The target is a MarR family protein from Eubacteriales.

Target sequence: MTKEYVSRKLHSLSNLIMRYFDNSPIKKSLDQVTGTNGWIIGYLADHDDRVIYQKDLEKEFGITRSTASKVVNRMEQKGLIRRECVAEDARLRKLTLTPEAWDIFHKMEVDHTNLERKLMKGFSEEETEKLRGYIDRMYENMMQ

Starting 80-residue minibinder: MPRRTLRLYPDNAVQLIAVLLVLDYLKGKYPDMEVRVEYDREKKELVVVVRATEDAIAEFFYLMGMAYRGPHIKAVEEEE

Here is the predicted structure of the unmutated complex.
Amino acid sequence: MTKEYVSRKLHSLSNLIMRYFDNSPIKKSLDQVTGTNGWIIGYLADHDDRVIYQKDLEKEFGITRSTASKVVNRMEQKGLIRRECVAEDARLRKLTLTPEAWDIFHKMEVDHTNLERKLMKGFSEEETEKLRGYIDRMYENMMQ
Amino acid sequence: MPRRTLRLYPDNAVQLIAVLLVLDYLKGKYPDMEVRVEYDREKKELVVVVRATEDAIAEFFYLMGMAYRGPHIKAVEEEE
Repeated sequence: MTKEYVSRKLHSLSNLIMRYFDNSPIKKSLDQVTGTNGWIIGYLADHDDRVIYQKDLEKEFGITRSTASKVVNRMEQKGLIRRECVAEDARLRKLTLTPEAWDIFHKMEVDHTNLERKLMKGFSEEETEKLRGYIDRMYENMMQ
Repeated sequence: MPRRTLRLYPDNAVQLIAVLLVLDYLKGKYPDMEVRVEYDREKKELVVVVRATEDAIAEFFYLMGMAYRGPHIKAVEEEE
């Protein structure tokens, strides 16, 4: 029953999505987000409405202070993050994305939007919402 | 190109599946990549152990970041 298994179809679809991102023309402009720091750009962009400290990254990503410092240092050297001491407590380091990192994030979001449009072409809004629900149920079944 | 060892500690089955799908794709691109799943009895955790070049590891994190926006997967890189 290999052709008719949902799990095989999902695996094949996953490979197509990976190939889309791997072959994306914006990948070259995004190579600065490679390594362990791609998640942090997304997190900082998603929480731009508040001050984020390195300790928040340690907690959110389950990494040690030493590991977080190494990642933040590398990102700062690459021009992706600014790390600034806060006037009230010199031990706190505020993290913000640079304009270069914002440009990278926005290009990533455009590419995601393009993928979503291509993937869901011909689906109504109602069909898309049902599909999201079906996928959520599959995740719940696998989580047991 | 020297290979490095990366240890990934997925928190749940969803993260494990996402990691394995990305690594499976990358093994097709990087034939010398080695991937195995181990149970760390001391920490009582599943560990995905990857031996790969820096380029392959960088692409792993790129693809994970593009395809999976959930909580970060704990990763420890071992020096060769």

All structures and binding effects described here are computed predictions, not experimental measurements.

The first step changes binder Tyr25 to Asp and Phe61 to Leu. With both in place, the binder is predicted to fall far short of the starting design, which remains the current lead. Tyr25, in the binder's first helix, normally rests on target Met18, Arg19 and Asp22 and hydrogen-bonds to Asp22, while Phe61, in the second helix, lies against target Gly35 and Thr36. The variant cannot be placed reliably on the target. Losing both rings and bringing a carboxylate toward Asp22 are plausible causes, but their effects cannot be separated.

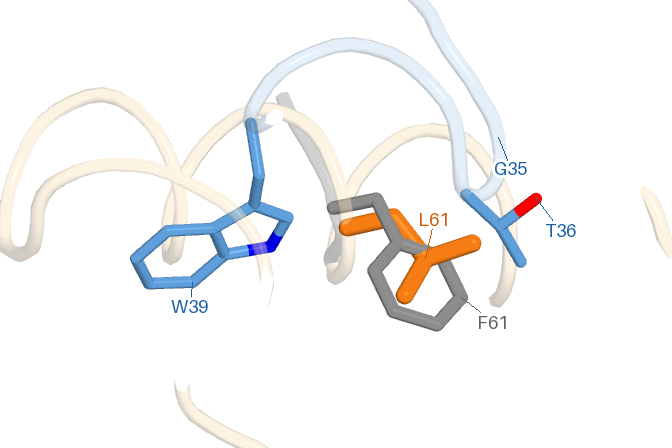
Phe61 to Leu near target Gly35, Thr36 and Trp39, with the variant laid onto the earlier pose, the old side chain gray, the new one orange and target residues blue. Here and below, any dashes link polar atoms that lie close in one sampled model; some don't hold up in repeat predictions, and the text doesn't count them.

The next step changes binder Leu21 to Phe and Gly65 to Phe. The pair helps predicted binding, and this variant becomes the current lead. In the first helix, Phe21 keeps the leucine's contact with target His11 and adds Ser14. In the second, Gly65 only grazed target Trp39, whereas Phe65 fits against Gly42, Asp46, Phe105 and Met108. Covering this partly hydrophobic patch is a likely benefit, though neither substitution is tested alone. The pose also shifts: binder Phe61 leaves target Thr36, and the binder's first strand meets target Gly62 and Ile63.

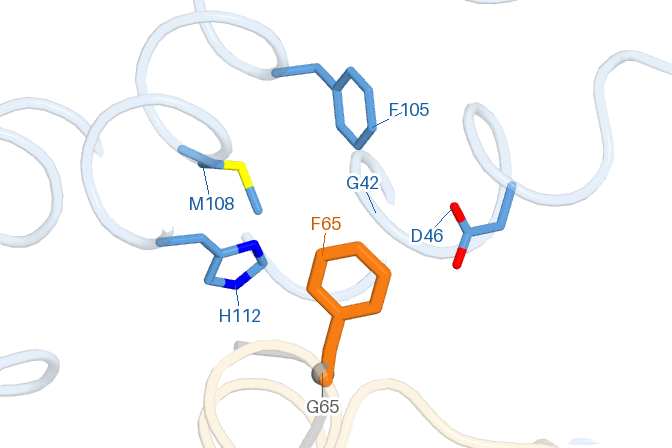
Gly65 to Phe among target Gly42, Asp46, Phe105, Met108 and His112, with the old binder laid onto the new pose.

Binder Ala13 to Pro and Phe61 to Arg follow. Versus the current lead, this variant is predicted to be the stronger binder, and both substitutions are carried forward. Pro13, near the start of the first helix, touches target Met142 more lightly than alanine did. Arg61 lies against target Trp39 and Phe61, as its predecessor did in the shifted pose, and its long, cationic side chain is chemically suited to aromatic neighbors. Elsewhere, binder His72 gains a hydrogen bond to target Glu60, and binder Glu77 replaces the first strand at target Gly62 and Ile63, forming a backbone hydrogen bond with Gly62. The gain may owe something to this rearrangement.

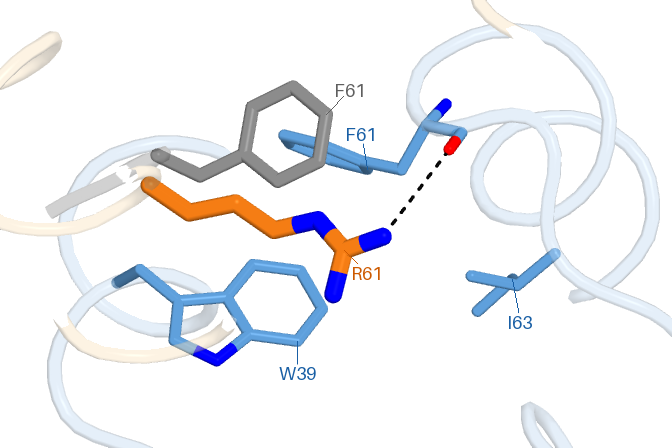
Phe61 to Arg beside target Trp39, Phe61 and Ile63.

For binder Pro71 to Met, tested alone, the prediction is better binding, and the variant takes over as the current lead. Neither residue at this loop position makes lasting contact with the target, and the only change noted elsewhere is that binder Tyr62 loses contact with target Leu30. The contacts do not explain the gain.

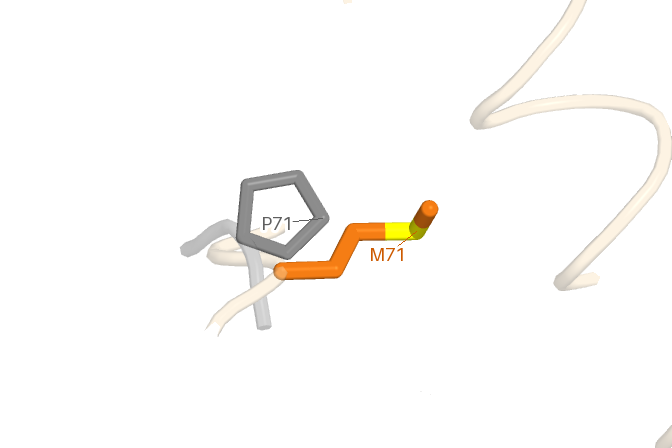
Pro71 to Met, with no target residue near enough to be drawn.

Introduced into the current lead, binder Val76 to His produces essentially no net change in predicted binding and is not kept. Both side chains, on the fourth strand, merely brush target Gly62, which suggests the position is peripheral. Binder Tyr62 regains target Leu30, while binder Glu54 loses a salt bridge to target Lys70.

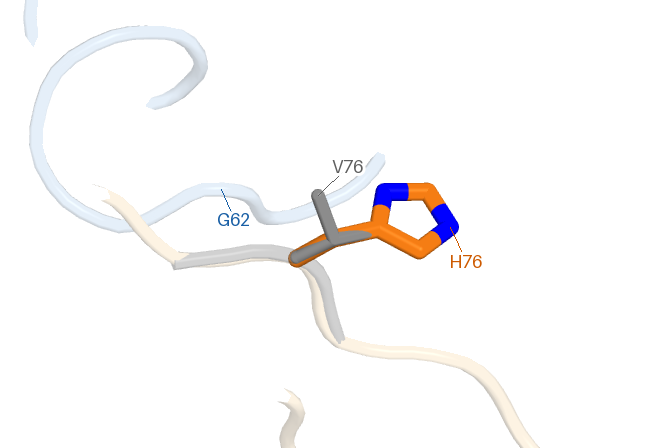
Val76 to His near target Gly62.

With binder Glu59 to Phe and Arg69 to Met in place, the design is predicted to underperform the current lead by a wide margin, and the pair is dropped. Glu59, in the second helix, sat near the like charges of target Asp22 and Asp31; phenylalanine removes that repulsion and contacts Asp22 and Lys27. In the following loop, Met69 rests on target His112 but cannot replace the salt bridges from Arg69 to Asp46 and Glu109. Leaving these acids unpaired probably outweighs any relief at position 59, although the bridge from binder Glu54 to target Lys70 and the hydrogen bond from binder Asp55 to target Thr36 also disappear.

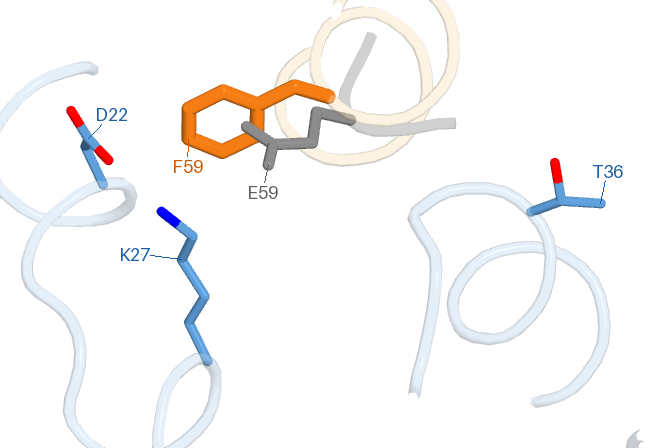
Glu59 to Phe beside target Asp22, Lys27 and Thr36.

The next step changes binder Val22 to Ala and His72 to Arg. Together they are about neutral for predicted binding, so the current lead stands. Ala22, in the first helix, still reaches target Met18, and binder Leu63 gains contact with Met18 and Asp22. In the loop, Arg72 trades the histidine's hydrogen bond to target Glu60 for a salt bridge. Both positions keep their partners, which may be why little changes.

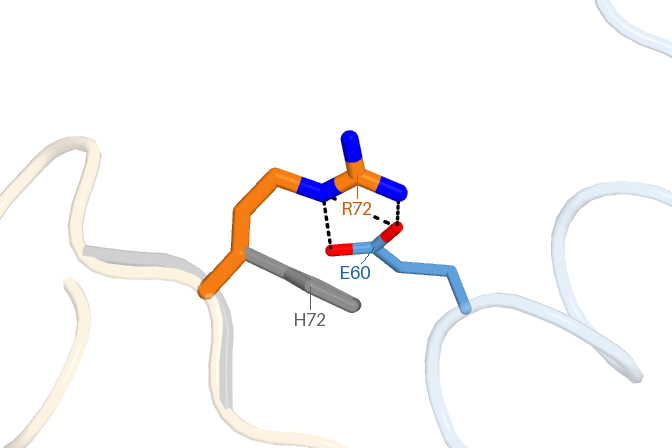
His72 to Arg beside target Glu60.

Binder Tyr25 to Leu and Ala67 to Met give a variant that is expected to be a much weaker binder than the current lead, and it is set aside. Leu25 retains target Met18 but loses Arg19 and Asp22, including the hydrogen bond. Met67, at the end of the second helix, extends the alanine's contact with target Met18 to Ile17 and Phe21. Hydrogen bonds from binder Asp24 to target His11 and from binder Asp55 to target Thr36 are lost. The added hydrophobic contact apparently does not make up for the missing polar ones, and the bulkier methionine may itself disturb the fit.

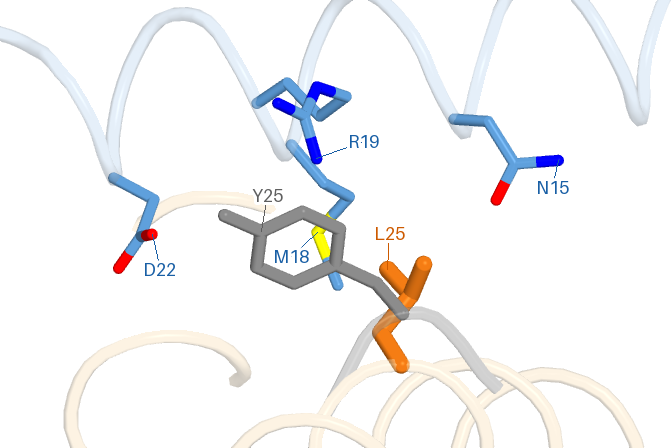
Tyr25 to Leu beside target Asn15, Met18, Arg19 and Asp22.

For binder Tyr62 to Asp with Val76 to Gln, the prediction is much worse binding, and neither is retained. Gln76 skims target Gly62 just as valine did. In the second helix, Tyr62 lay against target Lys27; Asp62 instead contacts Thr36 and hydrogen-bonds to the backbone of Gly38 and Trp39, but sits close to the negative charge of Asp31. The binder's links from Glu54 and Asp55 to target Lys70 and Thr36 also break. Since position 76 tolerated histidine, the aspartate is the likelier cause.

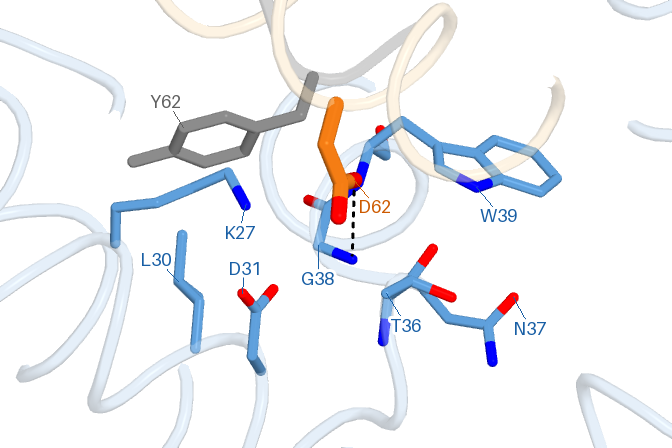
Tyr62 to Asp among target Lys27, Leu30, Asp31, Thr36, Asn37, Gly38 and Trp39.

Introduced together, binder Pro13 to Arg and Phe21 to Ile produce a loss in predicted binding, leaving the current lead unchanged. Proline, which in the current lead sits against target Met142, gives way to an arginine that hardly reaches it. Ile21 keeps target Ser14 but loses His11, as does binder Asp24. Both leucine and phenylalanine at position 21 reached His11, so the beta-branched isoleucine may be the wrong shape, though position 13 could share the cost.

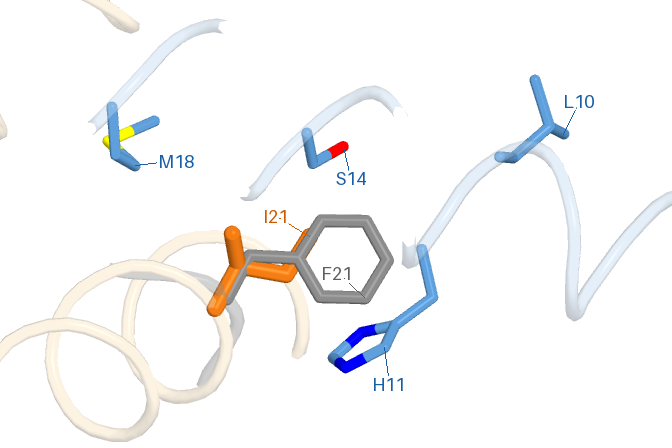
Phe21 to Ile beside target Leu10, His11, Ser14 and Met18.

With binder Ala58 to Leu and Tyr62 to Phe, both in the second helix, predicted binding falls far below that of the current lead, and the variant is discarded. Leu58 adds target Trp39 to the alanine's contact with Thr36, and Phe62 adds Leu30 to the tyrosine's contact with Lys27. However, binder Asp55 comes away from target Thr36, and binder Phe65 from target Asp46. The larger residue at 58 may displace the helix, but a role for the missing tyrosine hydroxyl cannot be excluded.

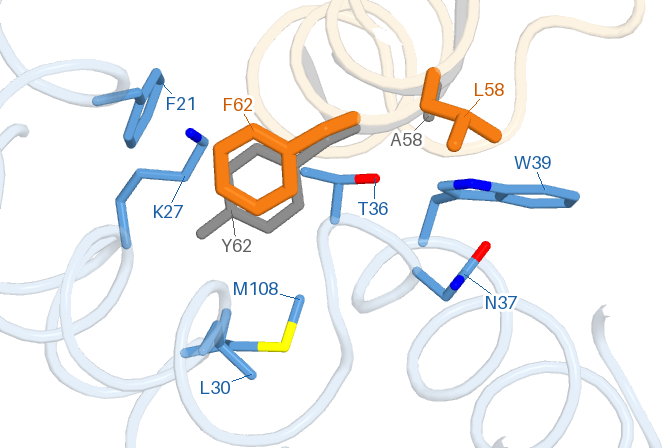
Tyr62 to Phe and Ala58 to Leu among target Phe21, Lys27, Leu30, Thr36, Asn37, Trp39 and Met108.

Binder Ala58 to Arg and Leu63 to Arg together severely hinder predicted binding and are not carried forward. In the current lead, Ala58 sits against target Thr36, and Leu63 lies just at the edge of target Met18, Phe21 and Asp22. No dependable bound arrangement emerges for the variant. Two long, charged side chains on this helix may be hard to accommodate, especially beside the nonpolar Met18 and Phe21.

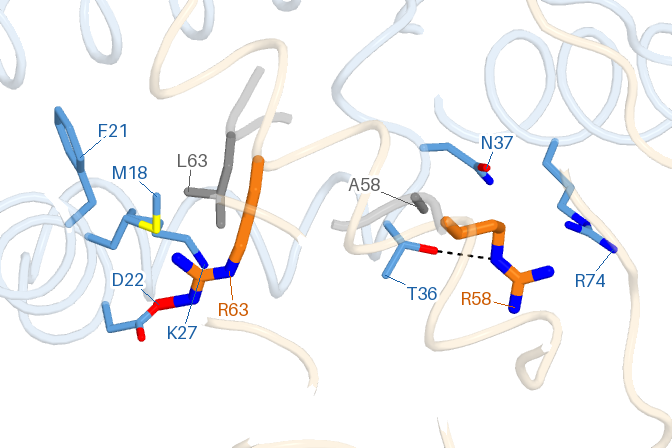
Leu63 to Arg and Ala58 to Arg among target Met18, Phe21, Asp22, Lys27, Thr36, Asn37 and Arg74.

The next step changes binder Ala58 to Ser and Glu79 to Val. The variant is predicted to bind about as well as the current lead and does not replace it. Ser58 stays against target Thr36 and adds hydrogen bonds to its backbone and to Trp39, perhaps offsetting the bond that binder Asp55 loses to Thr36. Near the binder's C-terminus, Glu79 only skirted target Thr64 and Thr67, and valine only skirts Thr67. A small polar residue thus seems acceptable at 58.

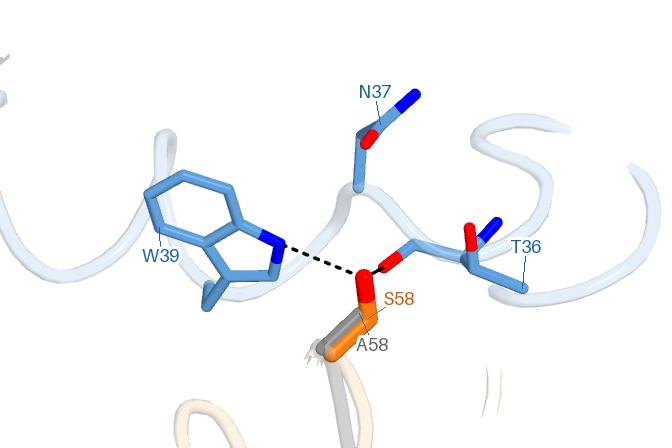
Ala58 to Ser beside target Thr36, Asn37 and Trp39.

For binder Ala58 to Tyr with Phe65 to Gln, the prediction is worse binding, and the current lead is kept. Tyr58 spreads over target Asp31, Thr36 and Trp39 and hydrogen-bonds to Asp31, while binder Asp55 again loses Thr36. Gln65 keeps target Gly42 and bonds to the backbone of Trp39, but gives up Asp46, Phe105 and Met108. An amide is probably a poor substitute for a ring on this patch, and bulk at 58 may also contribute.

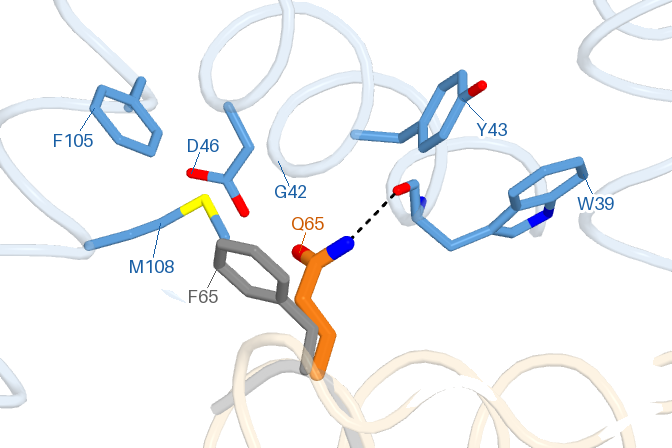
Phe65 to Gln among target Trp39, Gly42, Tyr43, Asp46, Phe105 and Met108.

Introduced into the current lead, binder Arg4 to His and Tyr25 to Ala produce a large loss in predicted binding and are rejected. Arg4, on the first strand, lay near the like charge of target Lys70, and histidine makes no persistent contact, a change that seems unlikely to be costly. Ala25, like leucine earlier, reaches only target Met18, and binder Phe65 loses target Phe105. Every replacement of Tyr25 accompanies a large predicted drop, which implicates the tyrosine even though it is never changed alone.

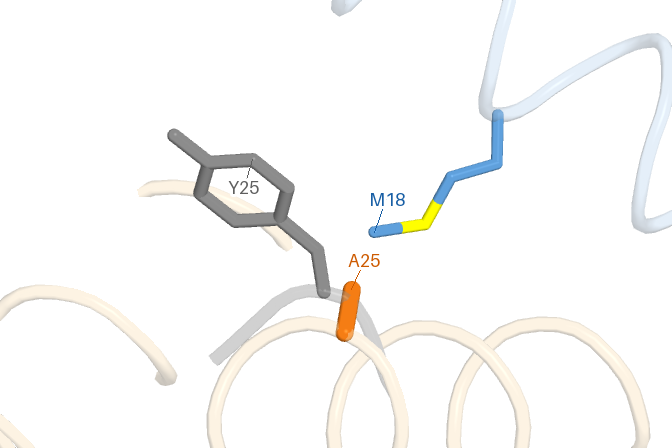
Tyr25 to Ala beside target Met18, with the old binder laid onto the new pose.

With binder Arg61 to Ile and Arg69 to Lys in place, the design is predicted to underperform the current lead, and both arginines stay. Ile61 still contacts target Trp39 and Phe61 but cannot make the hydrogen bond that Arg61 forms with the Phe61 backbone in the current lead. Lys69 keeps the positive charge yet forms neither salt bridge, only grazing target Asp46, Phe105, Glu109 and His112. Arginine's reach and broad guanidinium group may therefore matter beyond charge alone.

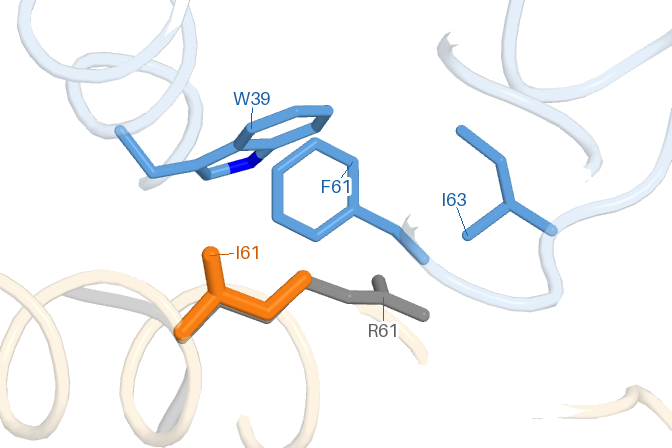
Arg61 to Ile beside target Trp39, Phe61 and Ile63.

The best design overall carries Ala13 to Pro, Leu21 to Phe, Phe61 to Arg, Gly65 to Phe and Pro71 to Met. It is predicted to bind far better than the starting design, and its interface is modelled with confidence.

Final sequence: MPRRTLRLYPDNPVQLIAVLFVLDYLKGKYPDMEVRVEYDREKKELVVVVRATEDAIAEFRYLMFMAYRGMHIKAVEEEE

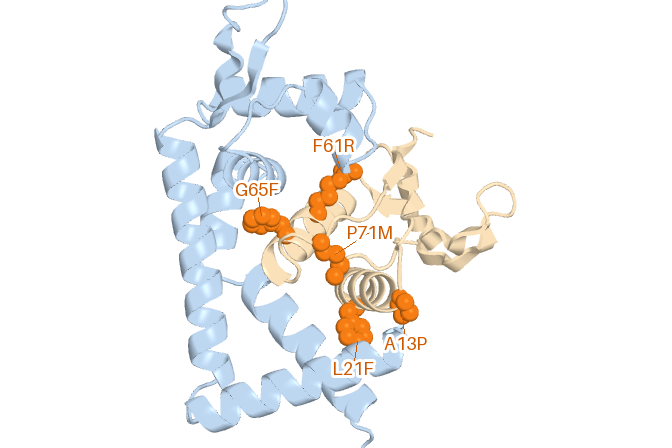
The final complex, with the target pale blue, the binder pale orange and the side chains that differ from the start shown as orange spheres.

The predictions favor a binder that meets this target with aromatic rings and arginines on and around its two helices, although most of the evidence comes from paired substitutions. On the first helix, they favor Tyr25 across target Met18, Arg19 and Asp22, and Phe21 against target His11 and Ser14. On the second, they favor Phe65 on the patch around target Phe105 and Met108, Arg61 against target Trp39 and Phe61, Tyr62 by target Lys27, and a small alanine or serine at 58 facing target Thr36. In the following loop, Arg69 bridges target Asp46 and Glu109, histidine or arginine at 72 pairs with target Glu60, and Met71 is preferred to proline for reasons the contacts do not reveal. Binder Met66 against target Phe21, Met108 and His112, and Val14 against target Tyr139, persist from the start but are not varied, while positions 22, 76 and 79 appear tolerant of the changes tried. The predictions argue against shrinking Tyr25, replacing Arg69 even with lysine, putting bulk at 58, or placing an acid at 62 near target Asp31, and they give no reason to trade established interactions for extra contacts.